Student: The target is a LysR substrate-binding domain-containing protein from Bacillales.

Target sequence: MKWEEKLSRWLGTQIEVHIEDQAGLDPIAPPKKMKLEKIRISEDQDFMQMYMSEHQFLAIPLRGEEHTSLISSEHGTILRSADIAAQLVYKVHFGF

Starting nanobody: QVQLVESGGGLAQAGGSLRLSCAASGRTFSIFAMAWFRQPPGKEREFVAAGIFILNETYYADSVKGRFTISRDNAKNTVYLQMNSLKPEDTAVYYCAANFLLYSDSSEYYDYWGQGTQVTVSS

Predicted starting complex, target first:
């Protein structure tokens, strides 16, 4: 199942975006809340672009698809993407 | 820790050109969305241009489209704003801003900011 289909139930909902610095070089930035309007996979298949408007999107790396997972729990659903080379973890929270 | 420093501001005549620079340190900017904002005298900060260079994507406010160009030099970890055909209404403090792969035309979504560089365009 394509990522667009897996996440389609969350279109039109508020999401919360966390970017975690695994290198310890920067303070963890505060999470950002935004409304998810559209999802597009980049032409090279390397990024998921999560649009909040035509003028605003987050690009989440998809390289090494084994490092990208959707995790559901009693606390909601999290899309987790680890970028090992950059030492960053992107987490997008749904249904919170 | 990420630091951004703008330079290249100054005085210009209407119709003239300036090139602003934003040097990033602490991390390579290849993983950043980089943006320029400006604050005209007595007005709110407004979006000018942004680049997500790893996606080869750039964005411009309508008021500067065709006159301003955002670009980068990977070797110098620096983003540029080439400003051509300058107008008196381009007078503002220009700020460089960044976040990890998050494009927005709203300043509230950028976590890292420079101190600003003054651009003044006389008629």
């Amino acid at each position: 199942m394509k990522w667009e289909e897996k996440l389609s139930r969350w279109l039109g909902t508020q999401i919360e975006v966390h970017i975690e610095d695994q290198a310890g070089l920067d303070p963890i930035a505060p999470p950002k809340k935004m409304k998810l309007e559209k999802i597009r996979i980049s032409e090279d298949q390397d990024f998921m672009q999560m649009y909040m408007s035509e003028h605003q999107f987050l690009a989440i790396p998809l390289r090494g698809e084994e490092h990208t997972s959707l995790i559901s729990s009693e606390h909601g659903t999290i899309l987790r993407s680890a970028d090992i080379a950059a030492q960053l973890v992107y987490k997008v929270h749904f249904g919170f | 820790q990420v630091q951004l420093v703008e330079s290249g501001g100054g005085l210009a005549q209407a119709g003239g050109s300036l090139r602003l620079s934003c040097a990033a340190s602490g991390r390579t900017f290849s993983i950043f969305a980089m943006a320029w904002f400006r604050q005209p005298p007595g007005k709110e900060r407004e979006f000018v241009a942004a680049g997500i260079f790893i996606l080869n994507e750039t964005y411009y406010a309508d008021s500067v489209k065709g006159r301003f160009t955002i670009s980068r030099d990977n070797a110098k970890n620096t983003v540029y704003l080439q400003m051509n055909s300058l107008k008196p209404e381009d007078t503002a403090v220009y700020y460089c801003a960044a976040n990890f792969l998050l494009y927005s035309d709203s300043s509230e979504y950028y976590d890292y900011w420079g101190q600003g560089t003054q651009v003044t365009v006389s008629s």

All structures and outcomes here are computed predictions, untested by experiment.

Numbering each chain sequentially, how does the design with binder edits Leu101Glu and Tyr103Asp fare against the starting template?

Tutor: It is predicted to fare worse. In the template, these CDR3 residues form backbone hydrogen bonds with target Ala59 and Phe57, and lie against target Tyr90 and His55 to Phe57, respectively. The design has no reliable pose. Two acids may suit this largely aromatic surface poorly.

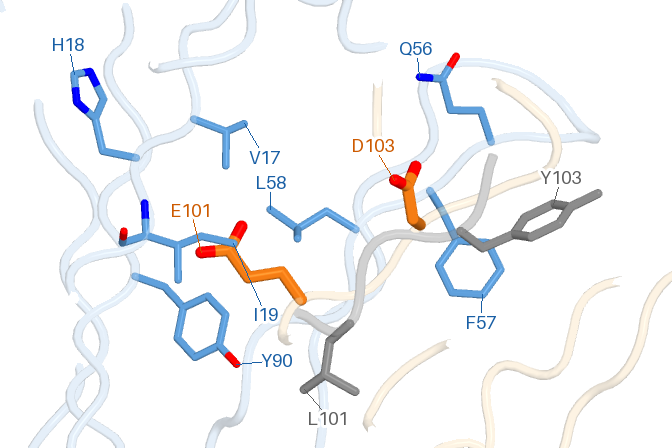
Leu101Glu and Tyr103Asp are overlaid on the template's pose near target Phe57 and Tyr90, with old side chains gray, new ones orange and target residues blue. Each close-up shows one of several predicted models, with close polar atoms joined by dashes; the discussion ignores those that don't recur across predictions.

Student: Is the Phe100Arg and Leu102Tyr design a stronger binder?

Tutor: No, it is predicted to be weaker. Binder Phe100 rests on target Ile19 and Leu88, and binder Leu102 on target Met34 and Leu58. Charge or bulk may disturb these greasy patches, but the new placement is uncertain.

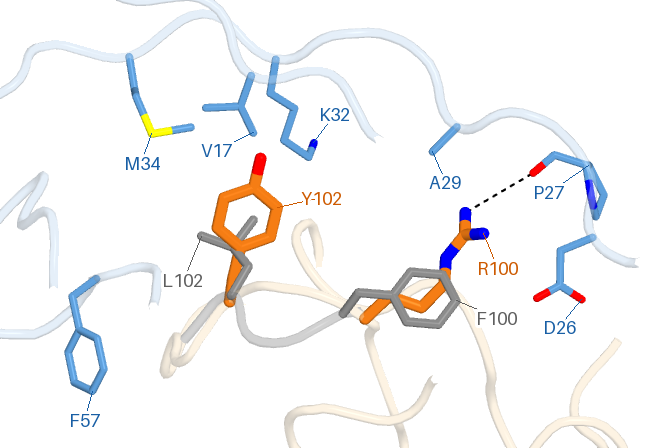
Phe100Arg and Leu102Tyr appear with target Ala29, Lys32 and Met34.

Student: With Glu57Arg and Tyr112Met, is binding tightened or loosened?

Tutor: Seemingly neither, in the prediction, so the template stays. Binder position 57 only grazes the target with either charge, and position 112 makes no lasting contact, which may explain the tolerance.

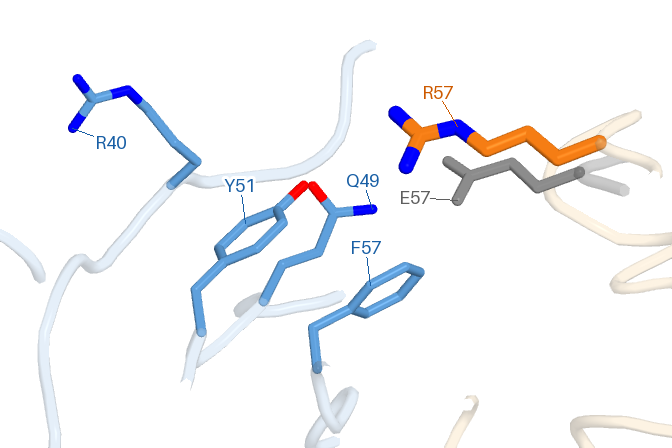
Glu57Arg appears with target Arg40, Gln49, Tyr51 and Phe57.

Student: Is Tyr103His predicted to strengthen or weaken binding?

Tutor: To weaken it. The tyrosine lies along target His55, Gln56 and Phe57, whereas the histidine design finds no convincing placement. A more polar ring may be a poorer partner for target Phe57.

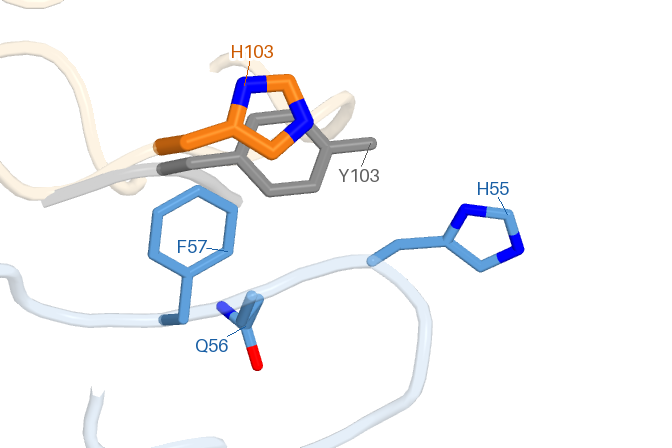
Tyr103His is shown beside target His55, Gln56 and Phe57.

Student: What do Gly26Tyr and Arg27His mean for target engagement?

Tutor: Weaker engagement is expected. In CDR1, Gly26 has no stable contact, but Arg27 hydrogen-bonds to the backbone of target Ala86. Losing that bond or glycine's flexibility could matter; without a dependable pose, the cause stays open.

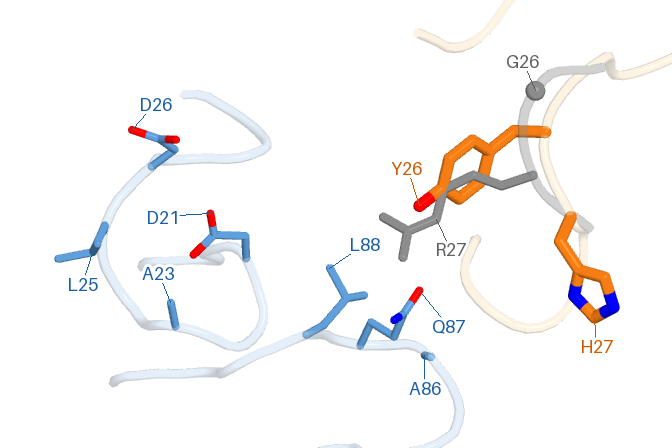
Gly26Tyr and Arg27His appear with target Ala86, Gln87 and Leu88.

Student: If the template acquires Leu55Tyr and Leu101Trp, which way does binding move?

Tutor: Downward, by prediction. Binder Leu55 touches target Phe47 and Phe57, and binder Leu101 touches target Tyr90. Larger rings may crowd these spots, though the new arrangement is unresolved.

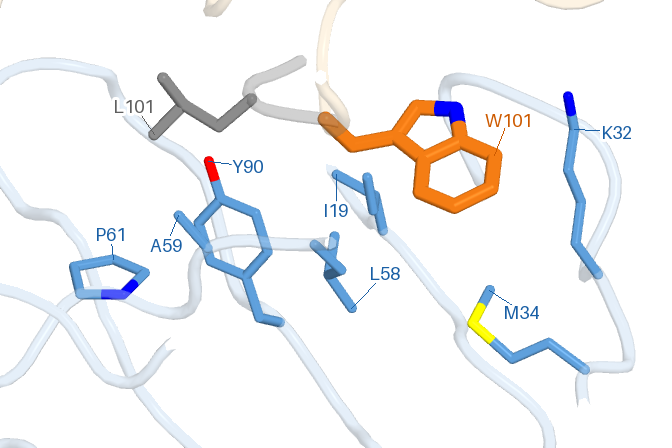
Leu101Trp is shown near target Ala59, Pro61 and Tyr90.

Student: How does Tyr103Met fare against the template?

Tutor: Far better in the prediction, and it becomes the template. Methionine keeps the backbone hydrogen bond and packing with target Phe57 while giving up target His55 and Gln56. Binder Glu57 now also meets target Phe57, and binder Tyr59 shifts to target His55. A flexible, nonpolar chain plausibly fits here better than tyrosine or histidine.

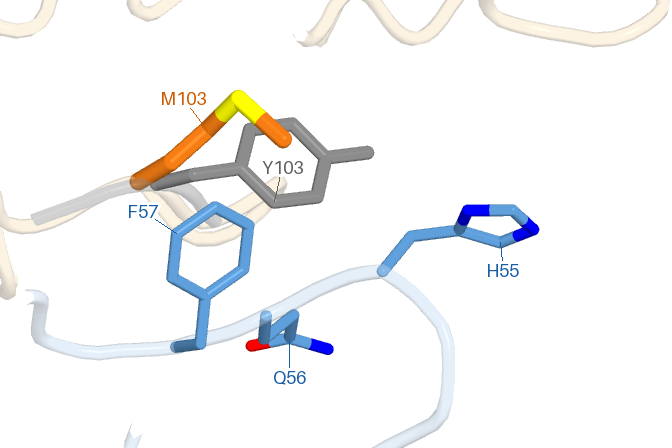
Tyr103Met is shown beside target His55, Gln56 and Phe57.

Student: Is the Asn99Gly and Phe100Tyr design a stronger binder?

Tutor: Yes, it is predicted to be stronger, and both edits carry forward. The ring at binder position 100 keeps target Ile19 and Leu88 and trades Tyr90 for Ala29. Glycine sacrifices only glancing contacts, while binder Leu102 gains target Lys32 and Met52. The loop may settle more snugly, but neither edit can be credited alone.

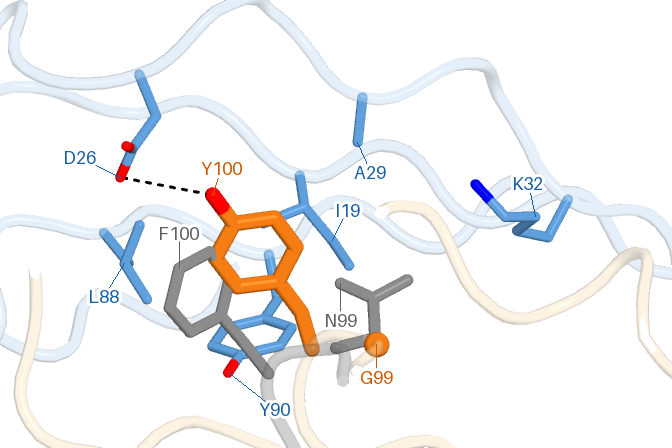
Asn99Gly and Phe100Tyr appear with target Ile19, Ala29 and Leu88.

Student: With Leu102Gly, is binding tightened or loosened?

Tutor: Greatly loosened, as modelled. Leucine nestles among target Lys32, Met34, Met52 and Leu58, whereas glycine merely brushes target residues 57 to 59. Removing the side chain probably leaves a hydrophobic hollow empty.

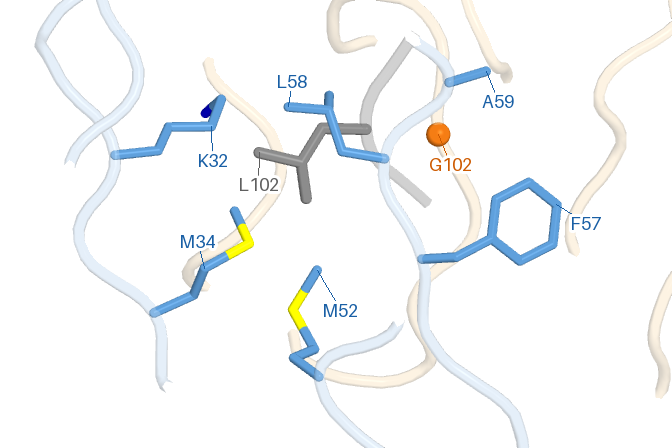
Leu102Gly is shown among target Lys32, Met34, Met52 and Leu58.

Student: Is Ile31Lys predicted to strengthen or weaken binding?

Tutor: To weaken it. Lysine gains a salt bridge to target Asp83 and touches Ala86, but isoleucine's contact with target Leu88 disappears, and binder Tyr100 leaves target Ala29. The salt bridge may not repay the cost of stripping water from its charges.

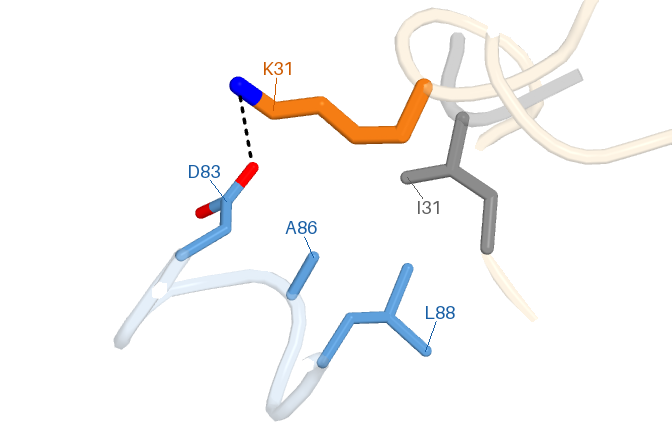
Ile31Lys appears with target Asp83, Ala86 and Leu88.

Student: What do Phe29Leu and Phe32Leu mean for engagement?

Tutor: Stronger engagement is predicted, and this becomes the template. Neither position holds a steady contact before or after. Binder Arg27 gains target Leu88, while binder Ile31 moves from that leucine to target Ala86. The pair may reshape CDR1, but direct contacts don't explain the gain.

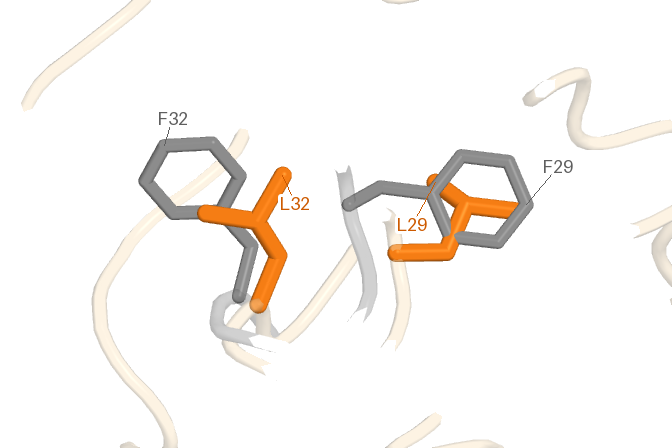
Phe29Leu and Phe32Leu are shown with no target residue close enough to draw.

Student: If the template acquires Glu57Leu and Tyr59Thr, which way does binding move?

Tutor: Sharply downward, by prediction. In this template, binder Glu57 forms a salt bridge with target Arg40; leucine loses it while still touching target Phe57. Threonine swaps tyrosine's packing against target His55 and Gln56 for a hydrogen bond to His55, and binder Asp105 loses its bonds to target Gln56. Any of these losses could contribute.

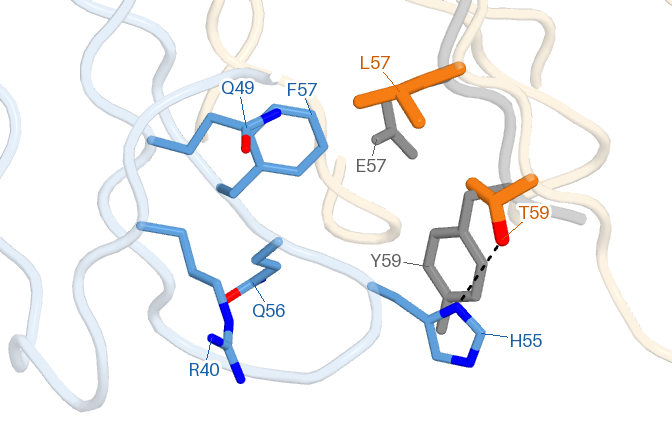
Glu57Leu and Tyr59Thr appear with target Arg40, His55, Gln56 and Phe57.

Student: How does the Asp105Tyr and Tyr112Ile design fare?

Tutor: It is predicted to fare worse. Aspartate's hydrogen bonds to target Gln56 give way to tyrosine's packing and backbone bond with target His55. Binder position 112 loses only a faint touch on target Ile28, so the edit at 105 seems the likelier cause.

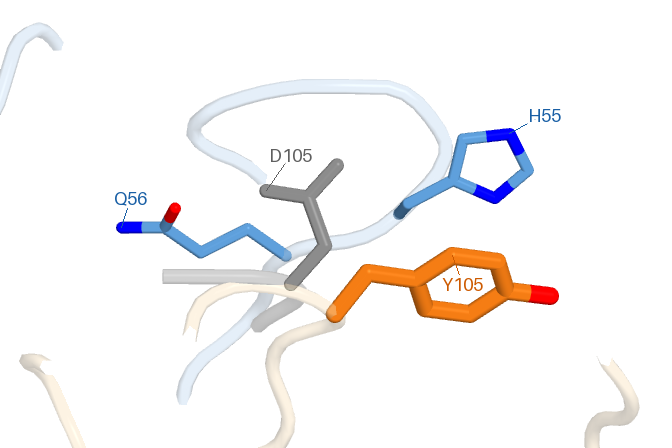
Asp105Tyr is shown beside target His55 and Gln56.

Student: Is the Ser104Pro and Ser106Gly design a stronger binder?

Tutor: No, it is predicted to be much weaker. Binder Ser104 hydrogen-bonds to target Gln56, which binder Ser106 only skims. The design cannot be placed reliably. Proline removes a hydroxyl and restricts the backbone while glycine frees it, so the loop may lose its shape.

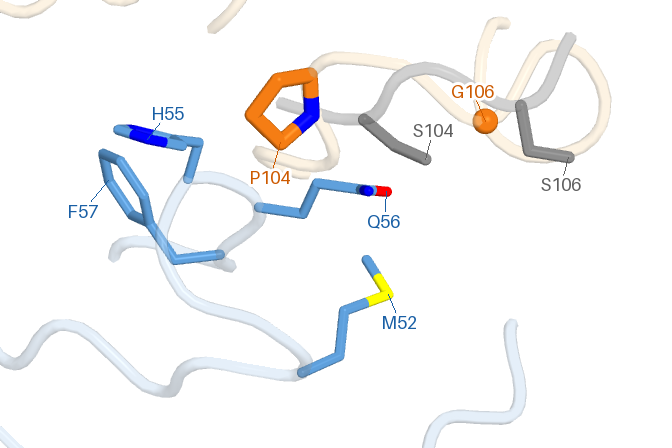
Ser104Pro and Ser106Gly are overlaid on the template's pose near target His55 and Gln56.

Student: With Glu57Arg and Leu102Phe, is binding tightened or loosened?

Tutor: Loosened, as modelled. Arginine hydrogen-bonds to target Tyr51 but forfeits the bridge to target Arg40, which the starting template lacks. Phenylalanine reaches target Val17 and Met52 but loses Met34. Charge reversal, extra bulk or both may be responsible.

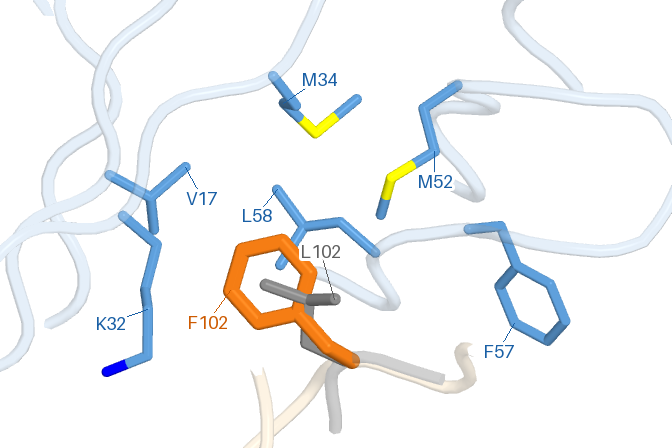
Leu102Phe is shown among target Val17, Met34, Met52 and Leu58.

Student: Is Asp105Tyr alone predicted to strengthen or weaken binding?

Tutor: To weaken it. Tyrosine lies against target His55 and Gln56 and keeps the backbone bond to Gln56, but aspartate's side-chain bond is gone. Both designs with this edit lose that bond and some CDR2 packing, suggesting that a small hydrogen-bond acceptor fits better.

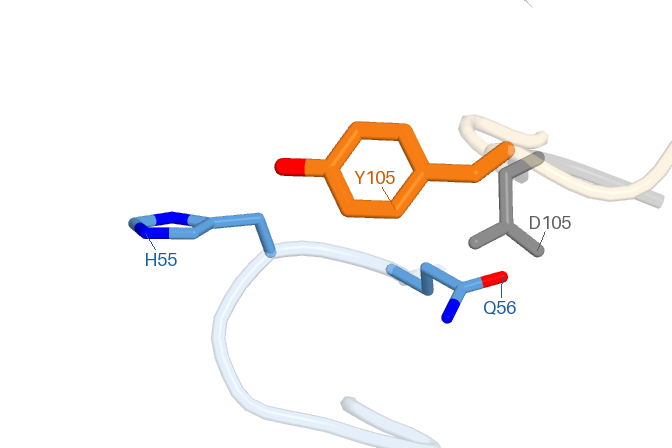
Asp105Tyr appears with target His55 and Gln56.

Student: If the template acquires Leu55Thr and Asp111Pro, which way does binding move?

Tutor: Far downward, by prediction. Threonine keeps target Phe47 and Phe57 but loses Gln49. Proline touches target Pro27 in place of aspartate's salt bridge to target Lys32, and binder Leu102 also loses that lysine. The missing charge pair may matter, though the edits' effects cannot be separated.

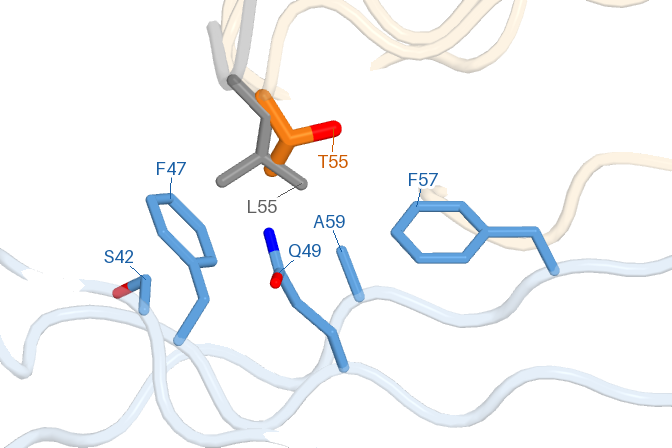
Leu55Thr is shown near target Phe47, Gln49 and Phe57.

Student: Which design comes out best overall?

Tutor: The one carrying Phe29Leu, Phe32Leu, Asn99Gly, Phe100Tyr and Tyr103Met. It is predicted to bind far better than the start, with a confidently modelled interface.

Its sequence: QVQLVESGGGLAQAGGSLRLSCAASGRTLSILAMAWFRQPPGKEREFVAAGIFILNETYYADSVKGRFTISRDNAKNTVYLQMNSLKPEDTAVYYCAAGYLLMSDSSEYYDYWGQGTQVTVSS

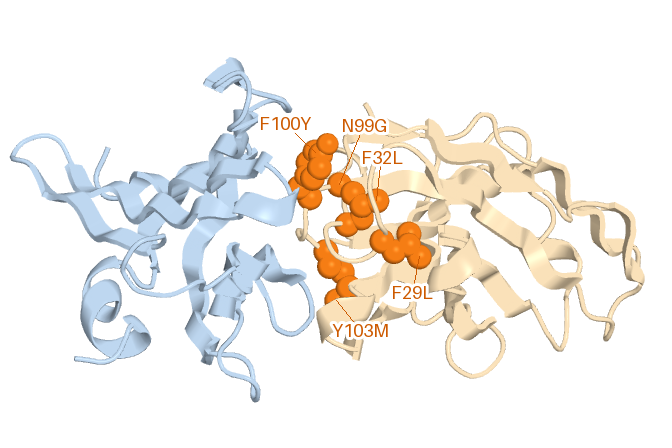
The whole complex shows the target in pale blue and the binder in pale orange, with side chains changed from the start as orange spheres.

Student: What does this target want from a binder?

Tutor: The predictions favor a CDR3 whose backbone at 101 and 103 pairs with the target strand at Ala59 and Phe57. The preferred side chains there are largely hydrophobic: tyrosine at 100 against target Ile19 and Leu88, leucines at 101 and 102, and especially methionine at 103. In CDR2, Ile52, Ile54 and Leu55 cover target Phe47 and Phe57.

Around that core, they favor acids at binder 57 and 111, facing target Arg40 and Lys32, and small hydrogen-bonding residues at binder 104 and 105, facing target Gln56. Binder Arg27, Ile31 and Tyr59 are retained, with paired leucines at 29 and 32, although several of these preferences rest on combined edits. They disfavor glycine at binder 102, histidine at 103, lysine at 31 and tyrosine at 105, and, less certainly, added charge or bulk in the hydrophobic core and prolines in CDR3.